Target, a DUF4833 domain-containing protein from Flavobacterium: MAQKDCNAYRNGKFKLVDAASKTTYLIERKGKLQTESIVGTSDKLDFIVNWIDDCTYSLTPTPKTQEFLKSDLVVYTKIIGINAKELVLVTYIKDVPNSEIEMKVQIID

Starting binder, a nanobody: QVQLQESGGGLVQAGGSLRLSCAASGTIGRINVMGWYRQAPGKEREFVATISSSGRTEYADSVKGRFTISRDNAKNTVYLQMNSLKPEDTAVYYCAVAARSRYSVSYPPLYWGQGTQVTVSS

Computed backbone of the complex, before any changes:
Amino acid sequence: MAQKDCNAYRNGKFKLVDAASKTTYLIERKGKLQTESIVGTSDKLDFIVNWIDDCTYSLTPTPKTQEFLKSDLVVYTKIIGINAKELVLVTYIKDVPNSEIEMKVQIID
Amino acid sequence: QVQLQESGGGLVQAGGSLRLSCAASGTIGRINVMGWYRQAPGKEREFVATISSSGRTEYADSVKGRFTISRDNAKNTVYLQMNSLKPEDTAVYYCAVAARSRYSVSYPPLYWGQGTQVTVSS
Repeated sequence: MAQKDCNAYRNGKFKLVDAASKTTYLIERKGKLQTESIVGTSDKLDFIVNWIDDCTYSLTPTPKTQEFLKSDLVVYTKIIGINAKELVLVTYIKDVPNSEIEMKVQIID
Repeated sequence: QVQLQESGGGLVQAGGSLRLSCAASGTIGRINVMGWYRQAPGKEREFVATISSSGRTEYADSVKGRFTISRDNAKNTVYLQMNSLKPEDTAVYYCAVAARSRYSVSYPPLYWGQGTQVTVSS
């Protein structure tokens, strides 16, 4: 069951509204590419997606994103919750204790 | 875009204490974790301690009870109080900070300091 649930979201469009900064982030995952942008801007950051298991994937910044962010770190994400409107995600950096951040993203169709 | 400024290293006798500081500056989003790693000559870099944005701490077994990590969120600064120092604590200590980019919510880059030398003599 969990394996099939996560597979439905290997591709998709998602939104996160950060209330503190009043910033809306758009996330599109398609194939091996995740693109992130901010509503109202033209800039996009691209990440290479690699699925580790059915519910866990890694993000590696593309060379252009690495130069912009000054980072080539690989960041891992696990889908830990799914409902009709949202995914609950945990991001973390391998071998860095306490690096876990939970976030909720809205599913867009 | 993030600069880390470490301080507080030096030479100390066994049994002594040192306090390391690391201030993060520059254009950063929310800092999600700050910490310390160390590397002794001829060894790989090893975890020492981390502290999350909510104050949850984690320590390597070799330093539990002797080292205390803390942070000042207003100054974006992390501290490592090192007590009861031993010669085997001799290493270069590196500050590490993971902070969410203003431009990406899914990818918090990890930044490293230049390192500060701690030498514990017997």

Residues are numbered sequentially along each chain, not by an antibody scheme. The site had two parts. The binder's CDR3 lay across target strands bearing Leu16, Tyr25, Phe47 and Val75, a mostly hydrophobic surface interrupted by Glu36, and reached the helical Phe68 and Leu69. CDR1, CDR2 and some framework residues met the target's Asp95–Ser99 loop and nearby Ile101.

All structures and binding effects here were model predictions, and experiments might show something different. Each mutant was built on and compared with the reference, the best design so far. Edited residues always belong to the binder, and their contact partners to the target.

## Mutant 1: Tyr103→Met and Tyr107→Arg

Tyr103 rested on target Phe68. Tyr107 sat among Phe47, Pro61, Leu69, Leu73 and Val75, hydrogen bonding to Ser71 and the Leu73 backbone. Carrying both edits, the nanobody was predicted to be a far weaker binder than the starting design, which remained the reference. No reliable bound arrangement emerged. Putting a charge in a hydrophobic pocket was a likely cause, though Met103 may have contributed.

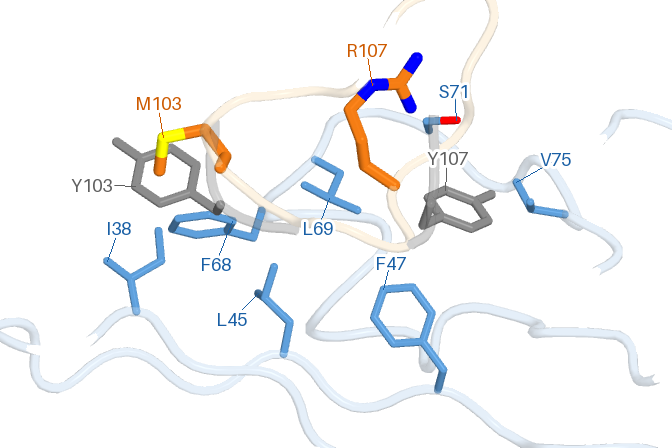
Tyr107→Arg and Tyr103→Met near target Phe47, Phe68 and Leu69, with old side chains gray, new ones orange and target residues blue. These views use one predicted model apiece and draw its polar contacts as dashes; the text follows the consensus of the predictions, so the two can differ.

## Mutant 2: Ser104→Arg and Ser106→Arg

Both serines hydrogen bonded to target Glu36, and Ser104 also touched Phe47. Under these edits, predicted affinity went down, and neither was kept. Arg104 turned to Leu69, while Arg106 formed a salt bridge with Glu36 and lay against Leu16 and Met103. Between them, binder Val105 lost its hold on Leu16 and Glu36, suggesting that the long side chains displaced the loop.

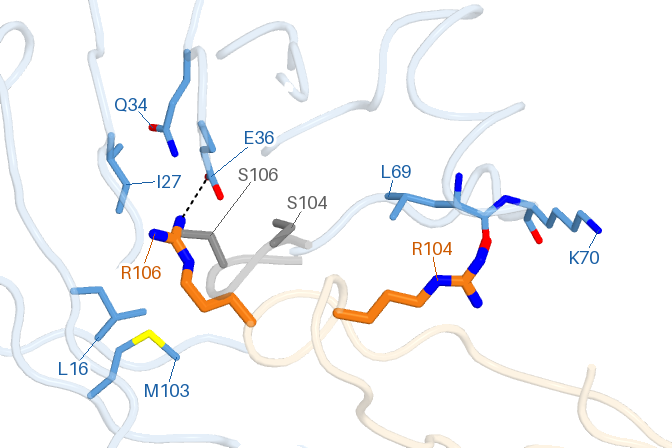
Ser106→Arg and Ser104→Arg with target Leu16, Glu36, Leu69 and Met103.

## Mutant 3: Ser104→Asn and Tyr107→Phe

Ser104 bonded to target Glu36, and Tyr107 to Ser71 and the Leu73 backbone. Modelled binding after the edits was weaker, so the reference stood. Phe107 retained most of the pocket contacts but, lacking a hydroxyl, neither hydrogen bond. Asn104 left Glu36 and touched Leu45. Lost polar anchoring at either position could explain the result.

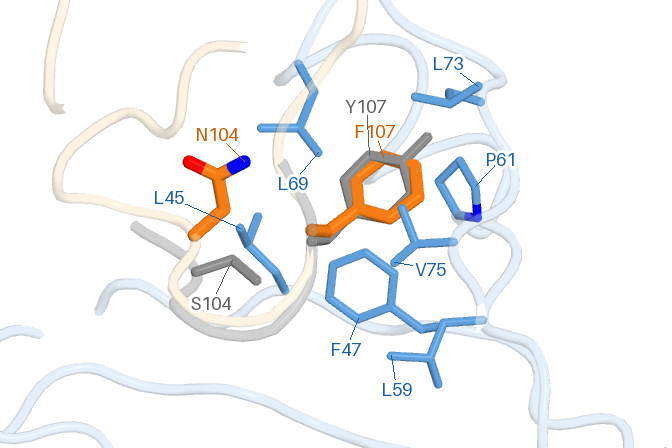
Tyr107→Phe and Ser104→Asn with target Leu45, Phe47, Leu69 and Leu73.

## Mutant 4: Asn32→Gly and Tyr107→Arg

Asn32 lay against target Ile101, and Tyr107 filled the pocket by target Phe47. Placed in the reference, these edits shifted computed binding very unfavorably and were dropped. The binder could not be positioned with confidence. Arg107, shared with the first mutant, was the main suspect, although it was never tested alone.

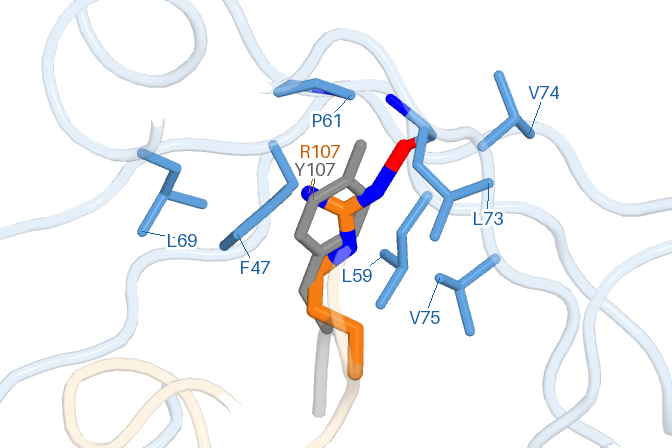
Tyr107→Arg among target Phe47, Pro61, Leu69, Leu73 and Val75.

## Mutant 5: Ser52→Asn and Tyr103→Phe

The binder was changed at Ser52, which touched target Asn98, and Tyr103, which touched Phe68. What followed was a predicted enhancement of binding, and this mutant became the reference. Asn52 stayed on Asn98, while Phe103 kept Phe68 and added Asp43. Shedding the hydroxyl may have let the ring settle more closely, but the two contributions were not separated.

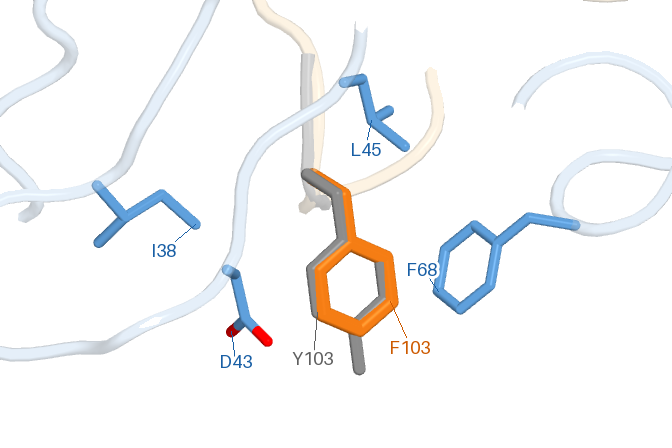
Tyr103→Phe with target Ile38, Asp43, Leu45 and Phe68.

## Mutant 6: Glu58→Phe and Ser106→Asp

Glu58 leaned on target Pro97 and Asn98, and Ser106 hydrogen bonded to Gln34 and Glu36. As a result of the edits, much predicted affinity was lost, and both were discarded. Asp106 still bonded to Gln34 but placed its negative charge beside Glu36, probably turning an attraction into repulsion. Phe58 retained only the Pro97 contact.

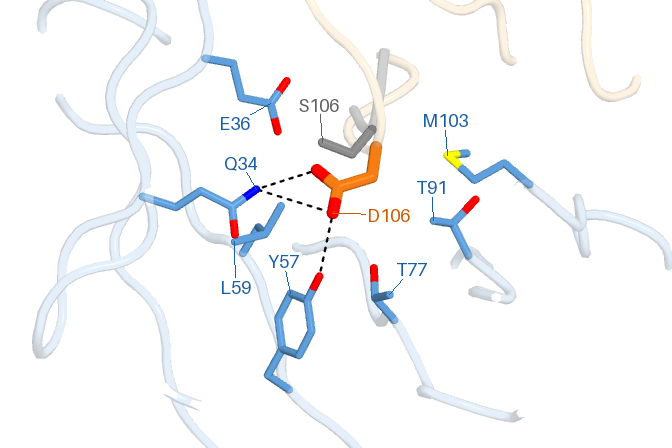
Ser106→Asp with target Gln34, Glu36 and Met103.

## Mutant 7: Ser53→Tyr and Arg100→Tyr

Ser53 had no lasting contact, and Arg100 formed a salt bridge with target Asp18. Carrying the two tyrosines, the nanobody was predicted to bind more strongly and became the reference. Both rings met Ile101, and Tyr100 hydrogen bonded to Thr91. Covering the hydrophobic isoleucine plausibly outweighed the lost salt bridge.

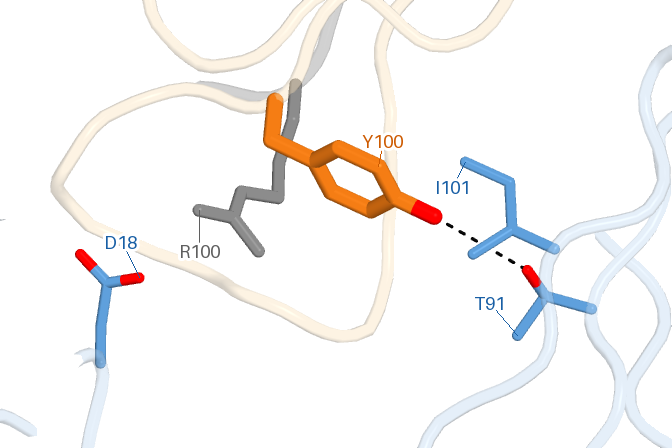
Arg100→Tyr with target Asp18, Thr91 and Ile101.

## Mutant 8: Tyr100→Arg and Phe103→Tyr

Tyr100 engaged target Thr91 and Ile101, while Phe103 touched Asp43, Leu45 and Phe68. Under these two reversions, computed affinity fell, and the reference was retained. Arg100 regained the Asp18 salt bridge, and Tyr103 touched only Phe68. At least one of Tyr100 and Phe103 therefore seemed useful in its own right, probably through broader packing.

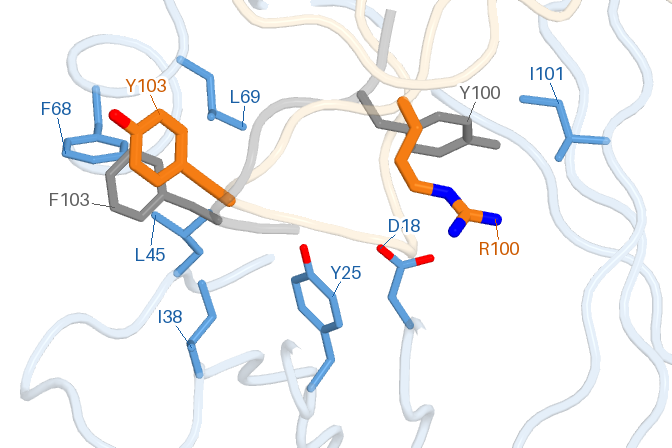
Phe103→Tyr and Tyr100→Arg with target Asp18, Leu45, Phe68 and Ile101.

## Mutant 9: Val33→Ile and Val105→Ile

Val33 rested on target Asn98 and Ser99. Val105 touched Leu16 and Tyr25, its backbone bonding to Glu36. Predicted binding after the edits was far weaker, and neither was carried forward. Both isoleucines kept the valines' partners, so the contacts did not explain the loss.

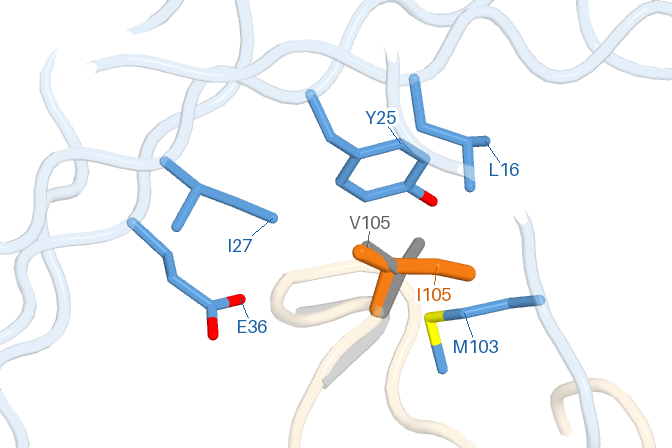
Val105→Ile with target Leu16, Tyr25, Ile27 and Glu36.

## Mutant 10: Val33→Met and Pro109→Lys

Val33 met target Asn98 and Ser99, and Pro109 met Leu69. Introduced into the reference, the edits left modelled binding about where it was and were not adopted. Met33 kept the same partners, while Lys109 bonded to the Leu69 backbone and touched Ser71. Binder Thr50 gained a hydrogen bond to target Asn98 as binder Tyr37 lost one to Asp95, among other shifts that may have cancelled out.

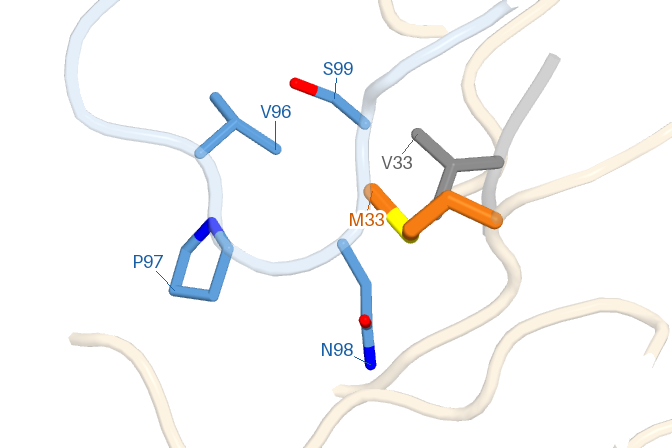
Val33→Met beside target Val96, Pro97, Asn98 and Ser99.

## Mutant 11: Ile51→Leu and Ser106→Tyr

The edits replaced Ile51, which only grazed target Asn98, and Ser106, which bonded to Gln34 and Glu36. The predicted consequence was impaired binding, so the reference stayed. Leu51 remained peripheral. Tyr106 bonded to both of the serine's partners and reached Ile27 and Met103, but binder Tyr100 came off Ile101 and binder Pro108 off Val75. Making room for the ring may have disturbed the rest of CDR3.

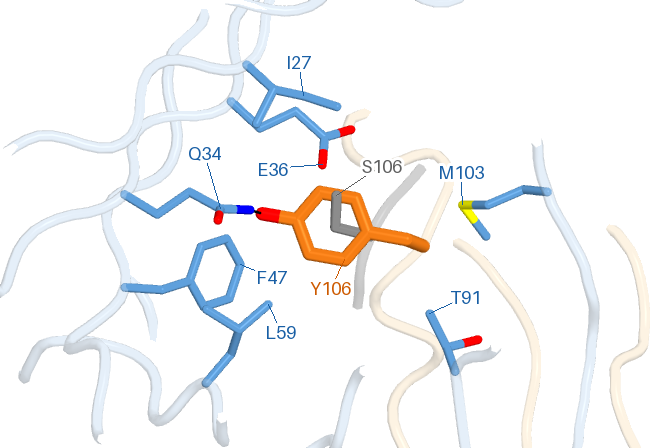
Ser106→Tyr with target Ile27, Gln34, Glu36 and Met103.

## Mutant 12: Ser101→Thr and Val105→Pro

Ser101 just brushed target Leu69. Val105 lay on Leu16 and Tyr25, with a backbone bond to Glu36. Through these edits, predicted affinity was gained, and the mutant became the reference. Thr101 still made little contact. Pro105 kept both packing partners but had no backbone NH to offer Glu36. Elsewhere, binder Gln1 reached Lys70 and binder Ser106 reached Met103. Proline may have repaid the lost bond by holding the loop in its bound shape, although Thr101 could also have helped.

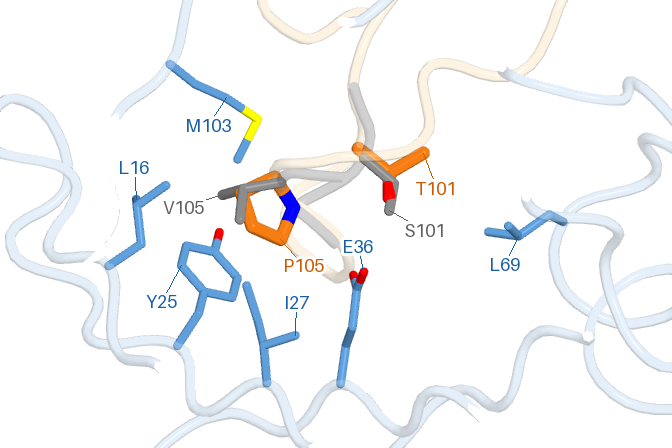
Val105→Pro and Ser101→Thr with target Leu16, Tyr25, Glu36 and Leu69.

## Mutant 13: Ser54→Ala and Ala99→Glu

Neither original residue touched the target consistently. With these edits, the nanobody was expected to be a far weaker binder and was set aside. The new residues made no stable contacts either, but binder Asn32 lost target Ser99 and Ile101. The effect was presumably indirect, perhaps from a larger, charged side chain near the base of CDR3 unsettling the loops.

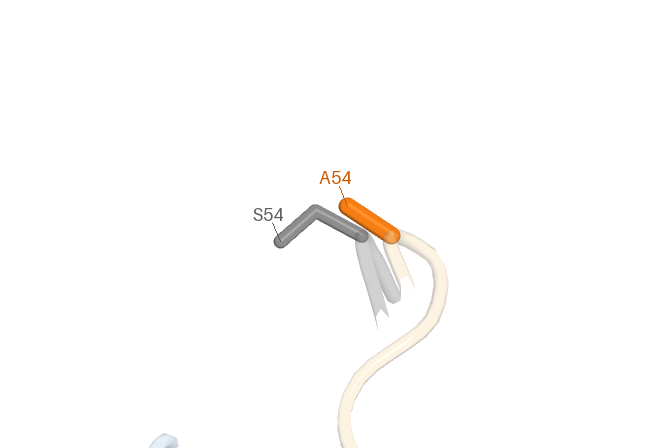
Ser54→Ala, with no target residue near enough to draw.

## Mutant 14: Asn32→Thr and Val33→Trp

Asn32 bonded to the target Ser99 backbone and touched Ile101, while Val33 met Asn98 and Ser99. Under the edits, computed affinity dropped sharply, and both were rejected. Thr32 kept only Ile101. Trp33 added Val96 and a bond to the Pro97 backbone, but binder Tyr37 and Thr50 lost their bonds to the same loop. The bulky indole may have wedged that loop away.

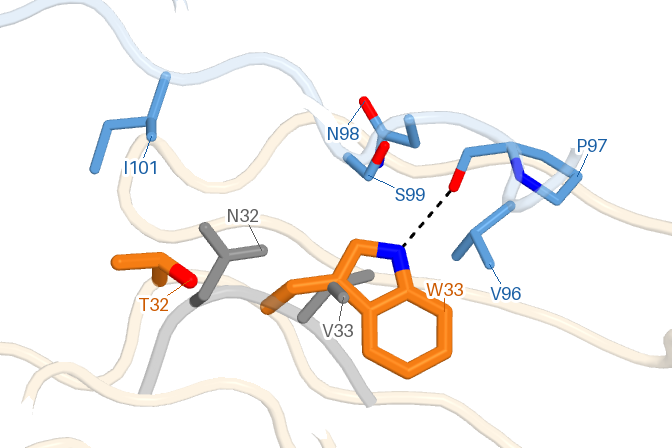
Val33→Trp and Asn32→Thr with target Val96, Pro97, Asn98, Ser99 and Ile101.

## Mutant 15: Thr50→Tyr and Tyr100→Leu

Thr50 sat against target Pro97 and bonded to its backbone. In this reference, Tyr100 only skimmed Thr91 and Ile101. Modelled binding afterward was much weaker, and the reference was unchanged. Leu100 rested on Ile101, but Tyr50 scarcely met Pro97, and binder Tyr37 lost its Asp95 bond. A ring at position 50 was probably too large for threonine's close fit.

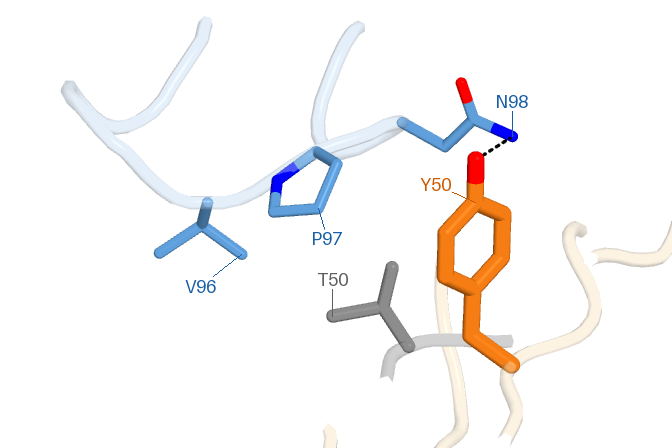
Thr50→Tyr beside target Val96, Pro97 and Asn98.

## Mutant 16: Glu58→Gly and Ser104→Ile

Glu58 lay along target Pro97 and Asn98, and Ser104 bonded to Glu36. Made in the reference, the edits moved predicted binding far in the unfavorable direction and were not kept. There was no dependable complex to inspect. Glycine offers no side chain for packing and isoleucine no hydroxyl for Glu36, so both parts of the interface may have suffered.

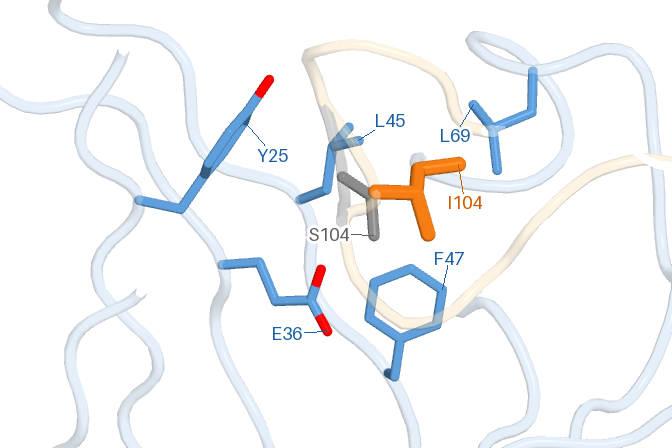
Ser104→Ile with target Tyr25, Glu36, Leu45 and Phe47.

## Mutant 17: Ser54→Asp and Pro105→Gly

The binder was altered at Ser54, which had no regular partner, and Pro105, which rested on target Leu16 and Tyr25. A large predicted impairment followed, and the reference held. Asp54 found no steady partner. Gly105 restored the backbone bond to Glu36 but lost both packing contacts, suggesting that packing and loop stiffness mattered more than that bond. A cost from Asp54 could not be excluded.

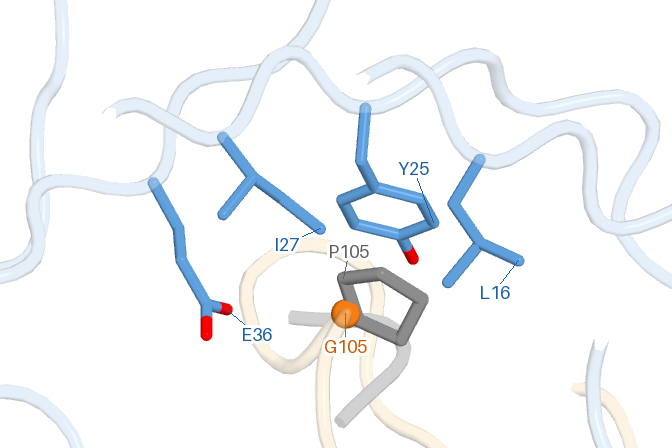
Pro105→Gly with target Leu16, Tyr25, Ile27 and Glu36.

## The resulting design

The best design overall was mutant 12: QVQLQESGGGLVQAGGSLRLSCAASGTIGRINVMGWYRQAPGKEREFVATINYSGRTEYADSVKGRFTISRDNAKNTVYLQMNSLKPEDTAVYYCAVAAYTRFSPSYPPLYWGQGTQVTVSS

It carried Ser52→Asn, Ser53→Tyr, Arg100→Tyr, Ser101→Thr, Tyr103→Phe and Val105→Pro. It was predicted to bind far better than the starting nanobody, with a confidently modelled interface.

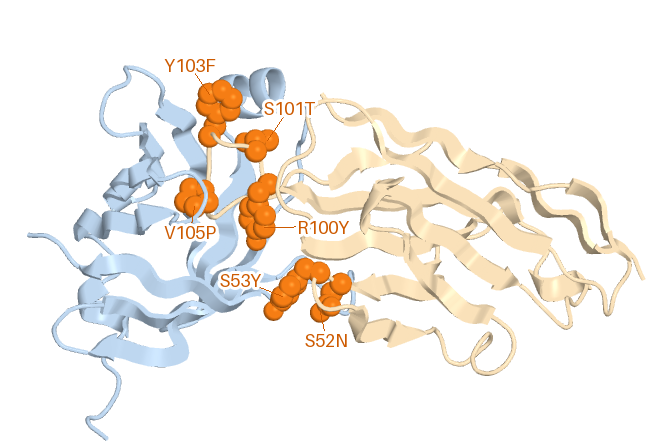
The final complex, with the target pale blue, the binder pale orange and side chains that differ from the start as orange spheres.

## What the predictions favored

Because edits came in pairs, preferences at single positions remained inferences. In the binder's CDR3, the predictions favored Tyr107, with a ring for the hydrophobic pocket and a hydroxyl for target Ser71 and the Leu73 backbone. They favored small, neutral serines at 104 and 106 facing target Glu36, with a compact, rigid proline between them on target Leu16 and Tyr25. Phenylalanine at 103 suited the target's Leu45 and Phe68 patch, and tyrosines at 53 and 100 suited the surface around target Ile101.

Along the target's Asp95–Ser99 loop, the predictions favored keeping binder Asn32, Tyr37 and Thr50, which bonded to its backbone, and Glu58, which lay against it.

They disfavored designs with arginine at 107, charged or larger residues at 104 and 106, glycine or isoleucine at 105, or large rings at 33 and 50. Edits off the interface, at 54 and 99, were not safe either. New contacts from a bigger side chain tended not to help when its neighbors lost theirs.